# Substitutions in a nanobody designed against a nuclear transport factor 2 family protein

The target is a nuclear transport factor 2 family protein from Streptomycetaceae, or possibly one domain of it.

Target sequence: MPTEEHMRAAMQKYLDALNALDVVGALALFGQGSTVEDPVGSGVAPAIERLPEMFGQIPDGATFVLDTPIRTSHGNAAAMAFTTRVILDGEPIEVRAVDVMEFDDEGWITHMNAYTGPSDVIRGR

Starting nanobody, numbered sequentially along the chain: EVQLVESGGGVVQPGGSLRLSCAASGSLFNTITAAWYRQAPGKQRELVALIIKKNNTQSADSVKGRFTISRVNAKDTVYLQMNSLRPEDTALYYCYMVKKVGSRDVEYWGQGTLVTVSS

Predicted starting complex, target first:
């Protein structure tokens, strides 16, 4: 079972990879055969396919900032709440999300769910 | 109907070079991700290199400094330049693209081209 320190570090590294558009660095956290549903409702896909696709859609200049400290658990899962700030066609947009990651006993991410709904998109602020 | 056709595979000595090509049947301007994956016998498919955001290129650590992905829009082609080849690079190499088609993102895979690095 991974330690809390390991899970917290992995979540932070994923956030850092988002800010750097570092697909290879993000994938390095995921185990073989791992999956992602981002956002939840879009369908589950292999991480090796979904992360390159998703990172390619991130607008230039987007930033990802934690809203609260990363939360670990009594088990093999951790969560982080964060806000994405981006400017699209001159309009400032904020998107709130919670990522939840599940880990195997060796500390690899096996699945990631990203929770963000239509009300989590904030325009013009 | 986008079709991806890979070419350029073959047999090469260790330390040699190959250049893989992936010809797309359409323009690359609607491509949001282009990538090369490989699958060696008995292993799961792995990402080798990718381009996102038109010119952001990245390579897996196992090939960094040896393999370079590029694209030439005038030729509607994505390339993988493979230098300093090693026996462990032996695999079937697949071209992968994500294209925006209407309001949806659509994934395309090539059929693969075999690279054999023999001692």
């Amino acid at each position: 079972m991974p330690t809390e320190e390991h899970m917290r570090a992995a979540m932070q590294k994923y956030l850092d990879a988002l800010n750097a558009l570092d697909v290879v660095g993000a994938l390095a956290l995921f185990g073989q055969g791992s999956t992602v549903e981002d956002p939840v409702g879009s369908g589950v896909a292999p991480a090796i396919e979904r992360l390159p696709e998703m990172f390619g859609q991130i607008p230039d200049g987007a930033t990802f900032v934690l809203d609260t400290p990363i939360r670990t658990s009594h088990g093999n899962a951790a969560a982080m709440a964060f806000t994405t700030r981006v400017i699209l066609d001159g309009e400032p947009i904020e998107v709130r999300a919670v990522d939840v990651m599940e880990f195997d006993d060796e500390g690899w991410i096996t699945h990631m769910n990203a929770y963000t709904g239509p009300s989590d998109v904030i325009r013009g602020r | 109907e986008v079709q991806l056709v890979e070419s350029g595979g073959g047999v090469v000595q260790p330390g040699g070079s190959l250049r893989l090509s992936c010809a797309a049947s359409g323009s690359l301007f609607n491509t949001i991700t282009a990538a090369w994956y490989r699958q060696a016998p008995g292993k799961q498919r792995e990402l080798v290199a990718l381009i996102i955001k038109k010119n952001n290129t990245q390579s897996a650590d196992s090939v960094k400094g040896r393999f370079t992905i590029s694209r030439v829009n005038a030729k509607d082609t994505v390339y993988l330049q493979m230098n300093s080849l090693r026996p462990e690079d032996t695999a079937l190499y697949y071209c992968y693209m994500v294209k925006k088609v209407g309001s949806r993102d659509v994934e395309y895979w090539g059929q693969g081209t075999l690279v054999t690095v023999s001692s």

All structures and binding effects described here come from computation rather than measurement.

## D105T

The binder's D105, in CDR3, hydrogen-bonds to the target's Q57 and rests against it, with its negative charge close to that of the target's E53. Is D105T a neutral change as far as binding goes?

Prediction: No, it's beneficial, and this mutant becomes the working design. T105 still lies against Q57 but now hydrogen-bonds to E53 instead. The likely advantage is that an uncharged hydroxyl can donate a hydrogen bond to the same glutamate that an aspartate would repel.

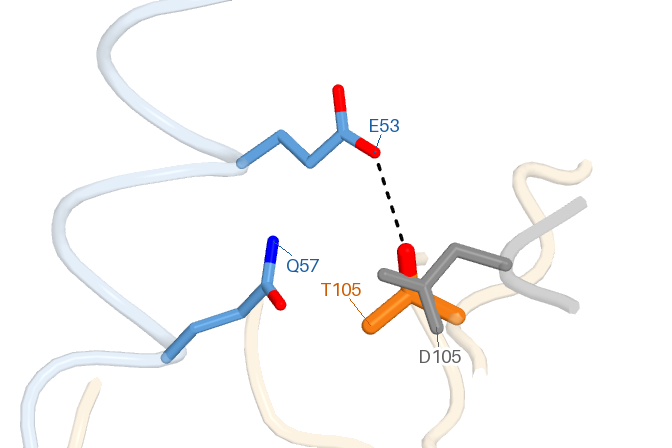
D105T with the target's E53 and Q57, showing the old side chain in gray, the new one in orange and the target's residues in blue. Each close-up shows one of several predicted models, with close polar atoms joined by dashes; some don't hold up in repeat predictions, and the text doesn't count them.

## K53Q

In CDR2, the binder's K53 forms a salt bridge with the target's D60, hydrogen-bonds to the target backbone at I58 and touches L21. Does K53Q make this nanobody a better binder?

Prediction: No, a far worse one, so K53 stays. Q53 makes no lasting contact with the target. Glutamine can form hydrogen bonds, but it is shorter than lysine and uncharged, which suggests that this site depends on reach, positive charge or both.

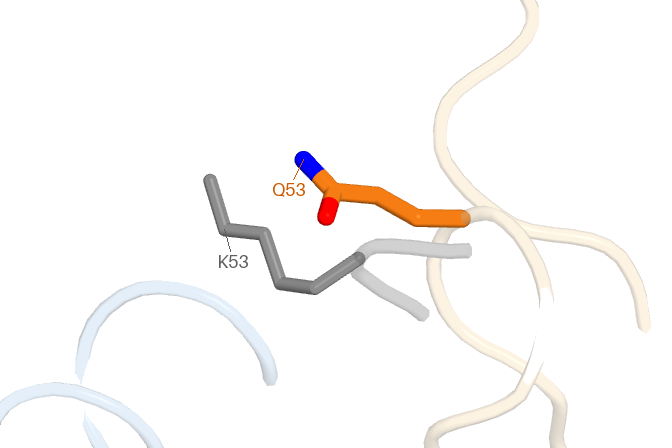
K53Q, with the earlier binder superimposed on the mutant's pose and no target residue near enough to draw.

## N30G

The binder's N30 lies in CDR1 and has no consistent contact with the target. If N30G were adopted, would it be worth keeping for binding purposes?

Prediction: Not especially; binding barely changes, and the working design keeps N30. G30 does not engage the target either, so removing this side chain probably takes little away from the interface.

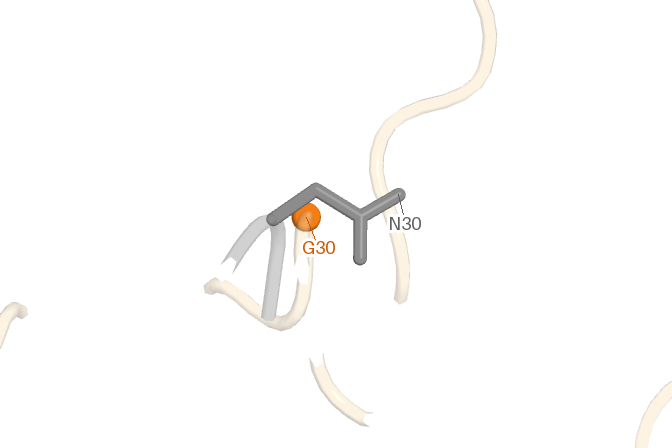
N30G, with no target residue close enough to show.

## Q58R

Q58, in the binder's CDR2, hydrogen-bonds to the target backbone at L21, V23 and V24 and lies against D22 and V23. How does the Q58R mutant fare against the target compared with the working design?

Prediction: It fares much worse and is set aside. The mutant cannot be placed reliably on the target, so its contacts are unknown. A glutamine amide both donates and accepts hydrogen bonds, which suits a stretch of exposed backbone. Arginine's longer side chain only donates, and probably cannot reproduce that arrangement.

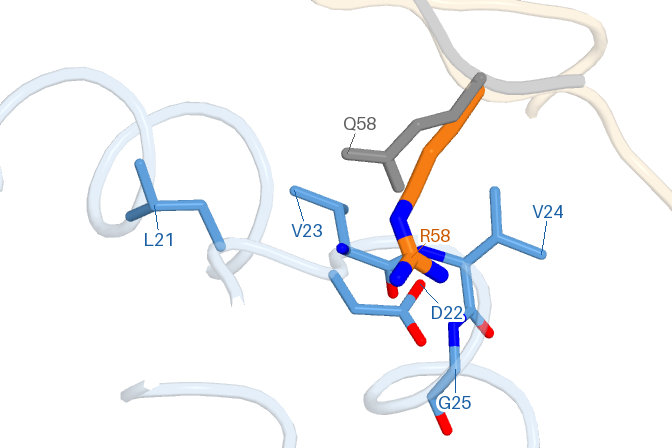
Q58R overlaid on the working design's pose, with the target's L21, D22, V23, V24 and G25.

## T33D

The binder's T33, in CDR1, sits against the target's P52 and hydrogen-bonds to its backbone. Is binding gained or reduced with T33D?

Prediction: Greatly reduced, so T33 stays. No dependable bound arrangement emerges. Aspartate lacks threonine's hydroxyl and methyl groups, so it may fit poorly against P52, and it would bring a negative charge toward a target helix that already carries E49 and E53.

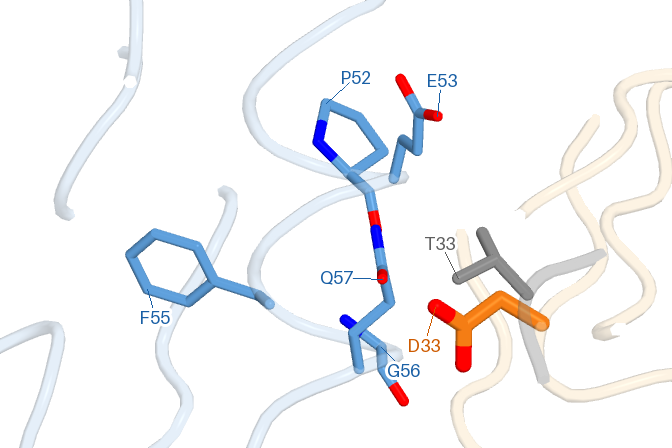
T33D placed on the working design's pose, beside the target's P52, E53, F55, G56 and Q57.

## T33Y

T33Y replaces the same binder threonine, the partner of the target's P52, with an aromatic residue that also bears a hydroxyl. Is this a neutral change for binding?

Prediction: No, it's strongly detrimental and is not kept. The mutant's position on the target is uncertain. Tyrosine holds its hydroxyl much farther from the main chain, and its ring is probably too large for the space threonine occupies.

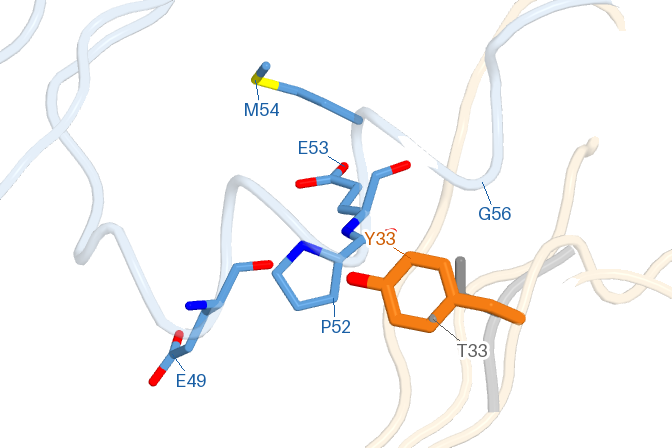
T33Y overlaid on the working design's pose, with the target's E49, P52, E53, M54 and G56.

## T33F

T33F puts a nonpolar ring where the binder's threonine touches and hydrogen-bonds to the target's P52. Does it make the nanobody a better binder?

Prediction: No, a much worse one, and T33 is retained. Again there is no trustworthy model of the complex. Aromatic rings often stack well on proline, but the aspartate, tyrosine and phenylalanine results together suggest that this spot calls for a compact hydrogen-bond donor.

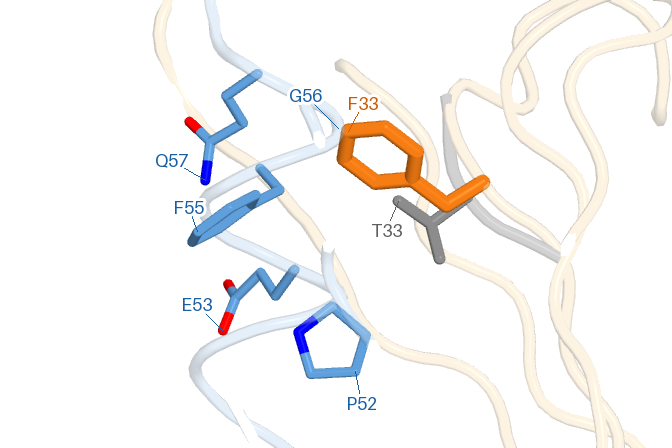
T33F superimposed on the working design's pose, near the target's P52, E53, F55, G56 and Q57.

## I52F

The binder's I52, in CDR2, nestles against F55 and G56 on a target helix. Would I52F be worth keeping for the sake of binding?

Prediction: No, binding declines with it, so I52 stays. F52 keeps the contacts with F55 and G56 and also reaches the target's L21 and V23. These added contacts do not explain the decline. One possibility is that the rigid ring matches the surface less well than isoleucine does, despite touching more of it.

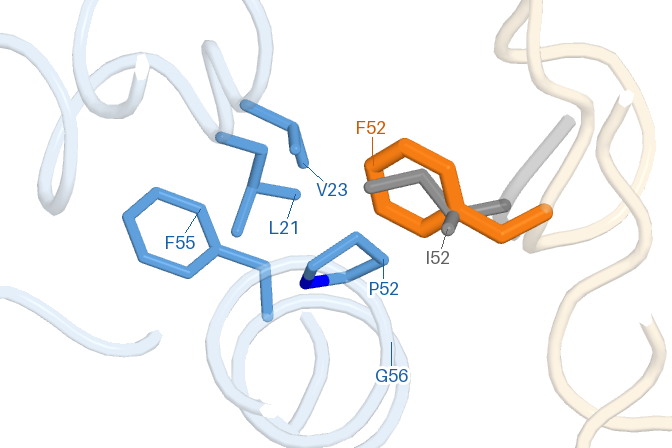
I52F among the target's L21, V23, P52, F55 and G56.

## I52S

I52S puts a small polar residue in place of the binder isoleucine that meets the target's F55 and G56. How does this mutant compare with the working design?

Prediction: It fares far worse and is dropped. Where it would sit on the target is unclear. Serine probably leaves a gap over a nonpolar patch that offers its hydroxyl little in return.

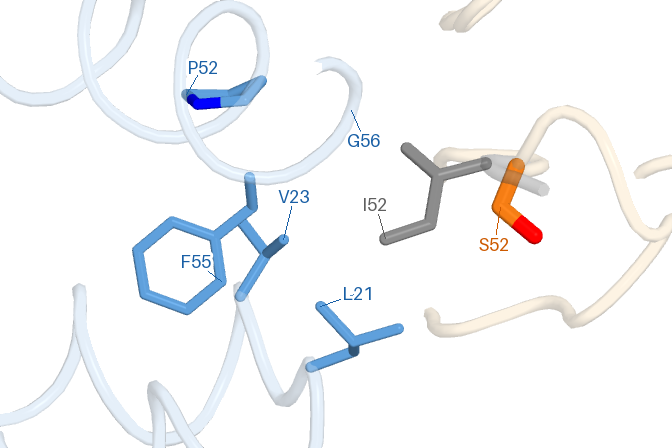
I52S laid over the working design's pose, with the target's L21, V23, P52, F55 and G56.

## L50F

L50, in the binder's CDR2, makes a hydrophobic contact with the target's V23. Is binding gained or reduced with L50F?

Prediction: Sharply reduced, and L50 remains. The modelled complex is too uncertain to assign contacts to F50. Both side chains are nonpolar, so the likely difficulty is the size and flat shape of the ring.

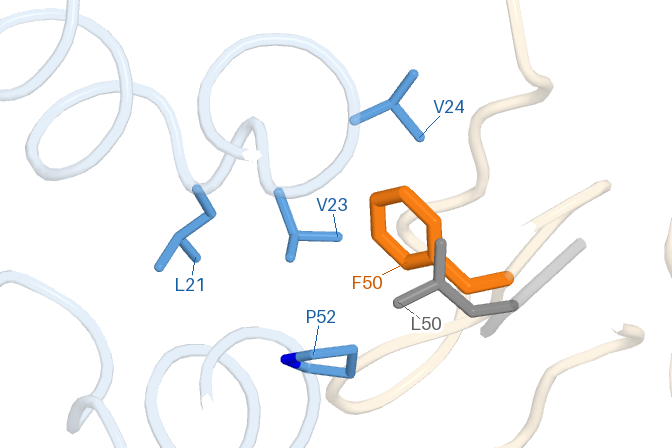
L50F with the target's L21, V23, V24 and P52.

## I52M

I52M exchanges the binder's branched isoleucine, which lies on the target's F55 and G56, for a flexible, unbranched side chain of similar volume. Is the change neutral as far as binding goes?

Prediction: No, it's highly detrimental, and the working design keeps I52. M52 touches the target's V23 and P52 instead, while the neighboring binder residue K53 loses its salt bridge to D60 and its hydrogen bond to the I58 backbone. With phenylalanine and serine also doing worse, isoleucine's particular shape appears to matter, perhaps because it seats CDR2 where K53 can reach its partners.

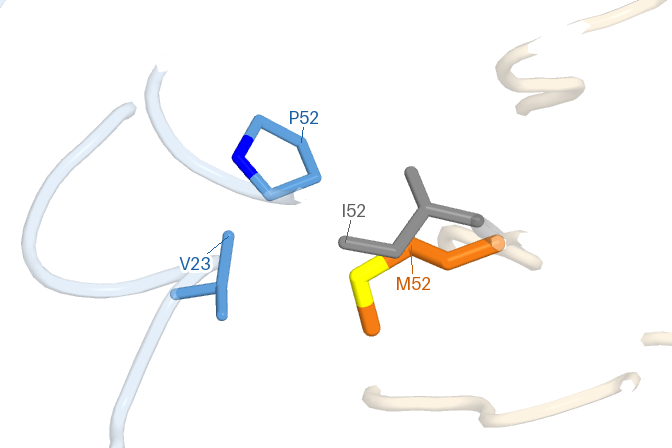
I52M with the target's V23 and P52, the earlier binder superimposed on the mutant's pose.

## K53L

K53L places a hydrophobic residue where the binder's lysine touches the target's L21 and makes polar contacts with the I58 backbone and D60. Does it make for a better binder?

Prediction: No, a far worse one, so it is not adopted. The mutant has no well-defined placement on the target. Leucine might still meet L21, but its side chain can form neither polar interaction. As with K53Q, losing a long, positively charged side chain is the likely cost.

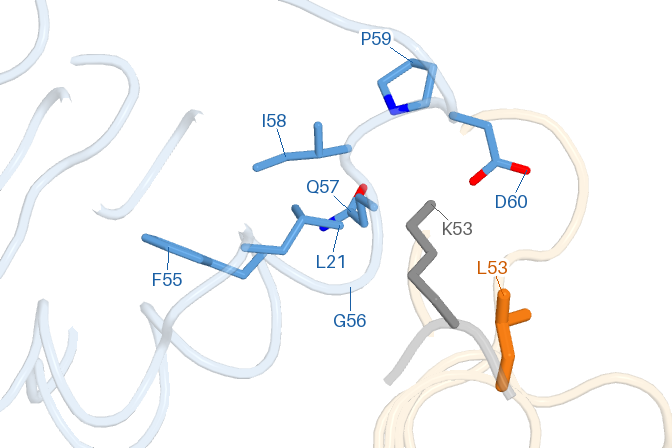
K53L overlaid on the working design's pose, with the target's L21 and the stretch from F55 to D60.

## Y96G

The binder's Y96, in CDR3, only grazes the target's E49 and E53. If Y96G were adopted, would it be worth keeping?

Prediction: No, binding declines steeply, and Y96 stays. No reliable complex emerges, and the faint original contacts do not account for so large a loss. The ring may support neighboring binder residues, whereas glycine would leave a cavity and loosen the base of CDR3.

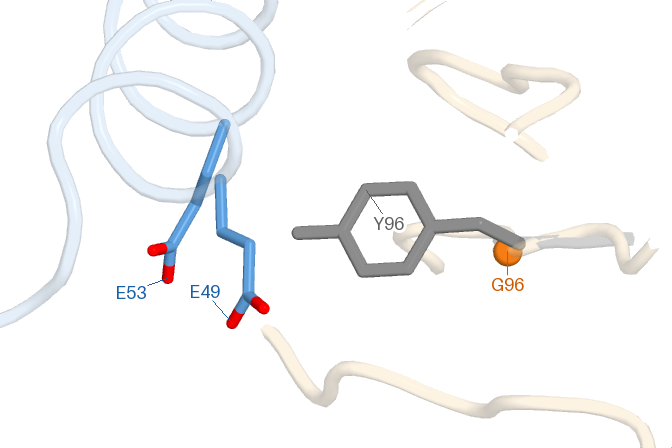
Y96G placed on the working design's pose, beside the target's E49 and E53.

## E107R

In CDR3, the binder's E107 rests against the target's E53, bringing like charges close together. How does the E107R mutant fare compared with the working design?

Prediction: It fares far better and becomes the working design, with D105T carried along. R107 stays against E53 and forms salt bridges with both E49 and E53. Elsewhere, the binder's Y96 settles against E49, and its T105 against E53. Turning repulsion into attraction probably drives the gain and may let CDR3 sit more snugly on this acidic helix.

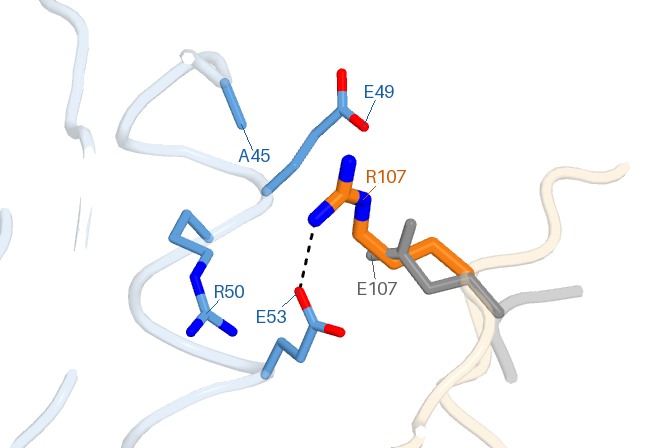
E107R with the target's A45, E49, R50 and E53.

## Y96F

In the updated working design, the binder's Y96 lies against the target's E49 and hydrogen-bonds to its backbone. Is binding gained or reduced with Y96F?

Prediction: Neither; it's about unchanged, and Y96 is retained. F96 still touches E49 but lacks the hydrogen bond, and the binder's I32 loses its contact with the target's G56. Set beside Y96G, which lacks the E107R substitution, this suggests that the ring matters more than its hydroxyl.

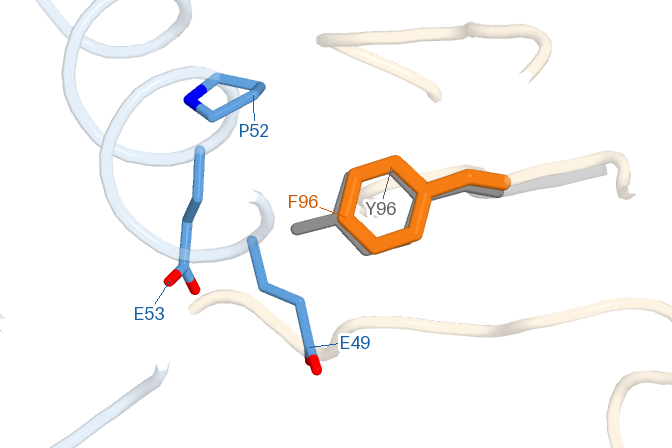
Y96F with the target's E49, P52 and E53.

## D105T+E107R

The best design overall is D105T+E107R, which is predicted to bind far better than the starting nanobody and has a confidently modelled interface.

Final sequence: EVQLVESGGGVVQPGGSLRLSCAASGSLFNTITAAWYRQAPGKQRELVALIIKKNNTQSADSVKGRFTISRVNAKDTVYLQMNSLRPEDTALYYCYMVKKVGSRTVRYWGQGTLVTVSS

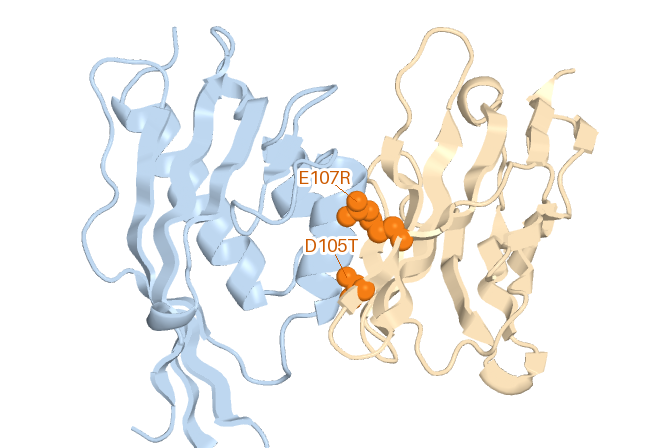
The whole final complex, with the target in pale blue, the binder in pale orange and the side chains changed by D105T+E107R as orange spheres.

## What does this target want from a binder?

The predictions favor a CDR3 that complements the target's acidic E49 and E53, with a positive side chain at binder position 107 and a neutral hydrogen-bond donor at 105. They also favor an aromatic ring at binder position 96, with or without a hydroxyl.

In the other loops, they favor preserving a close fit. The binder's small, polar T33 suits the target's P52, and its aliphatic L50 and I52 cover the target's V23, F55 and G56. Its K53 supplies a positive charge for the target's D60, while its Q58 offers an amide to the target backbone around V23. The binder's framework residues Y37, Q44, L47 and W109 also contact the target, though no mutant tests them.

The choices to avoid, according to these predictions, are acidic residues facing the acidic helix, aromatic rings at binder positions 33, 50 and 52, serine or methionine at 52, uncharged replacements for K53, arginine at 58 and glycine at 96. Predicted binding improves here with better matching of charge, while extra bulk at the nonpolar contacts tested lowers it.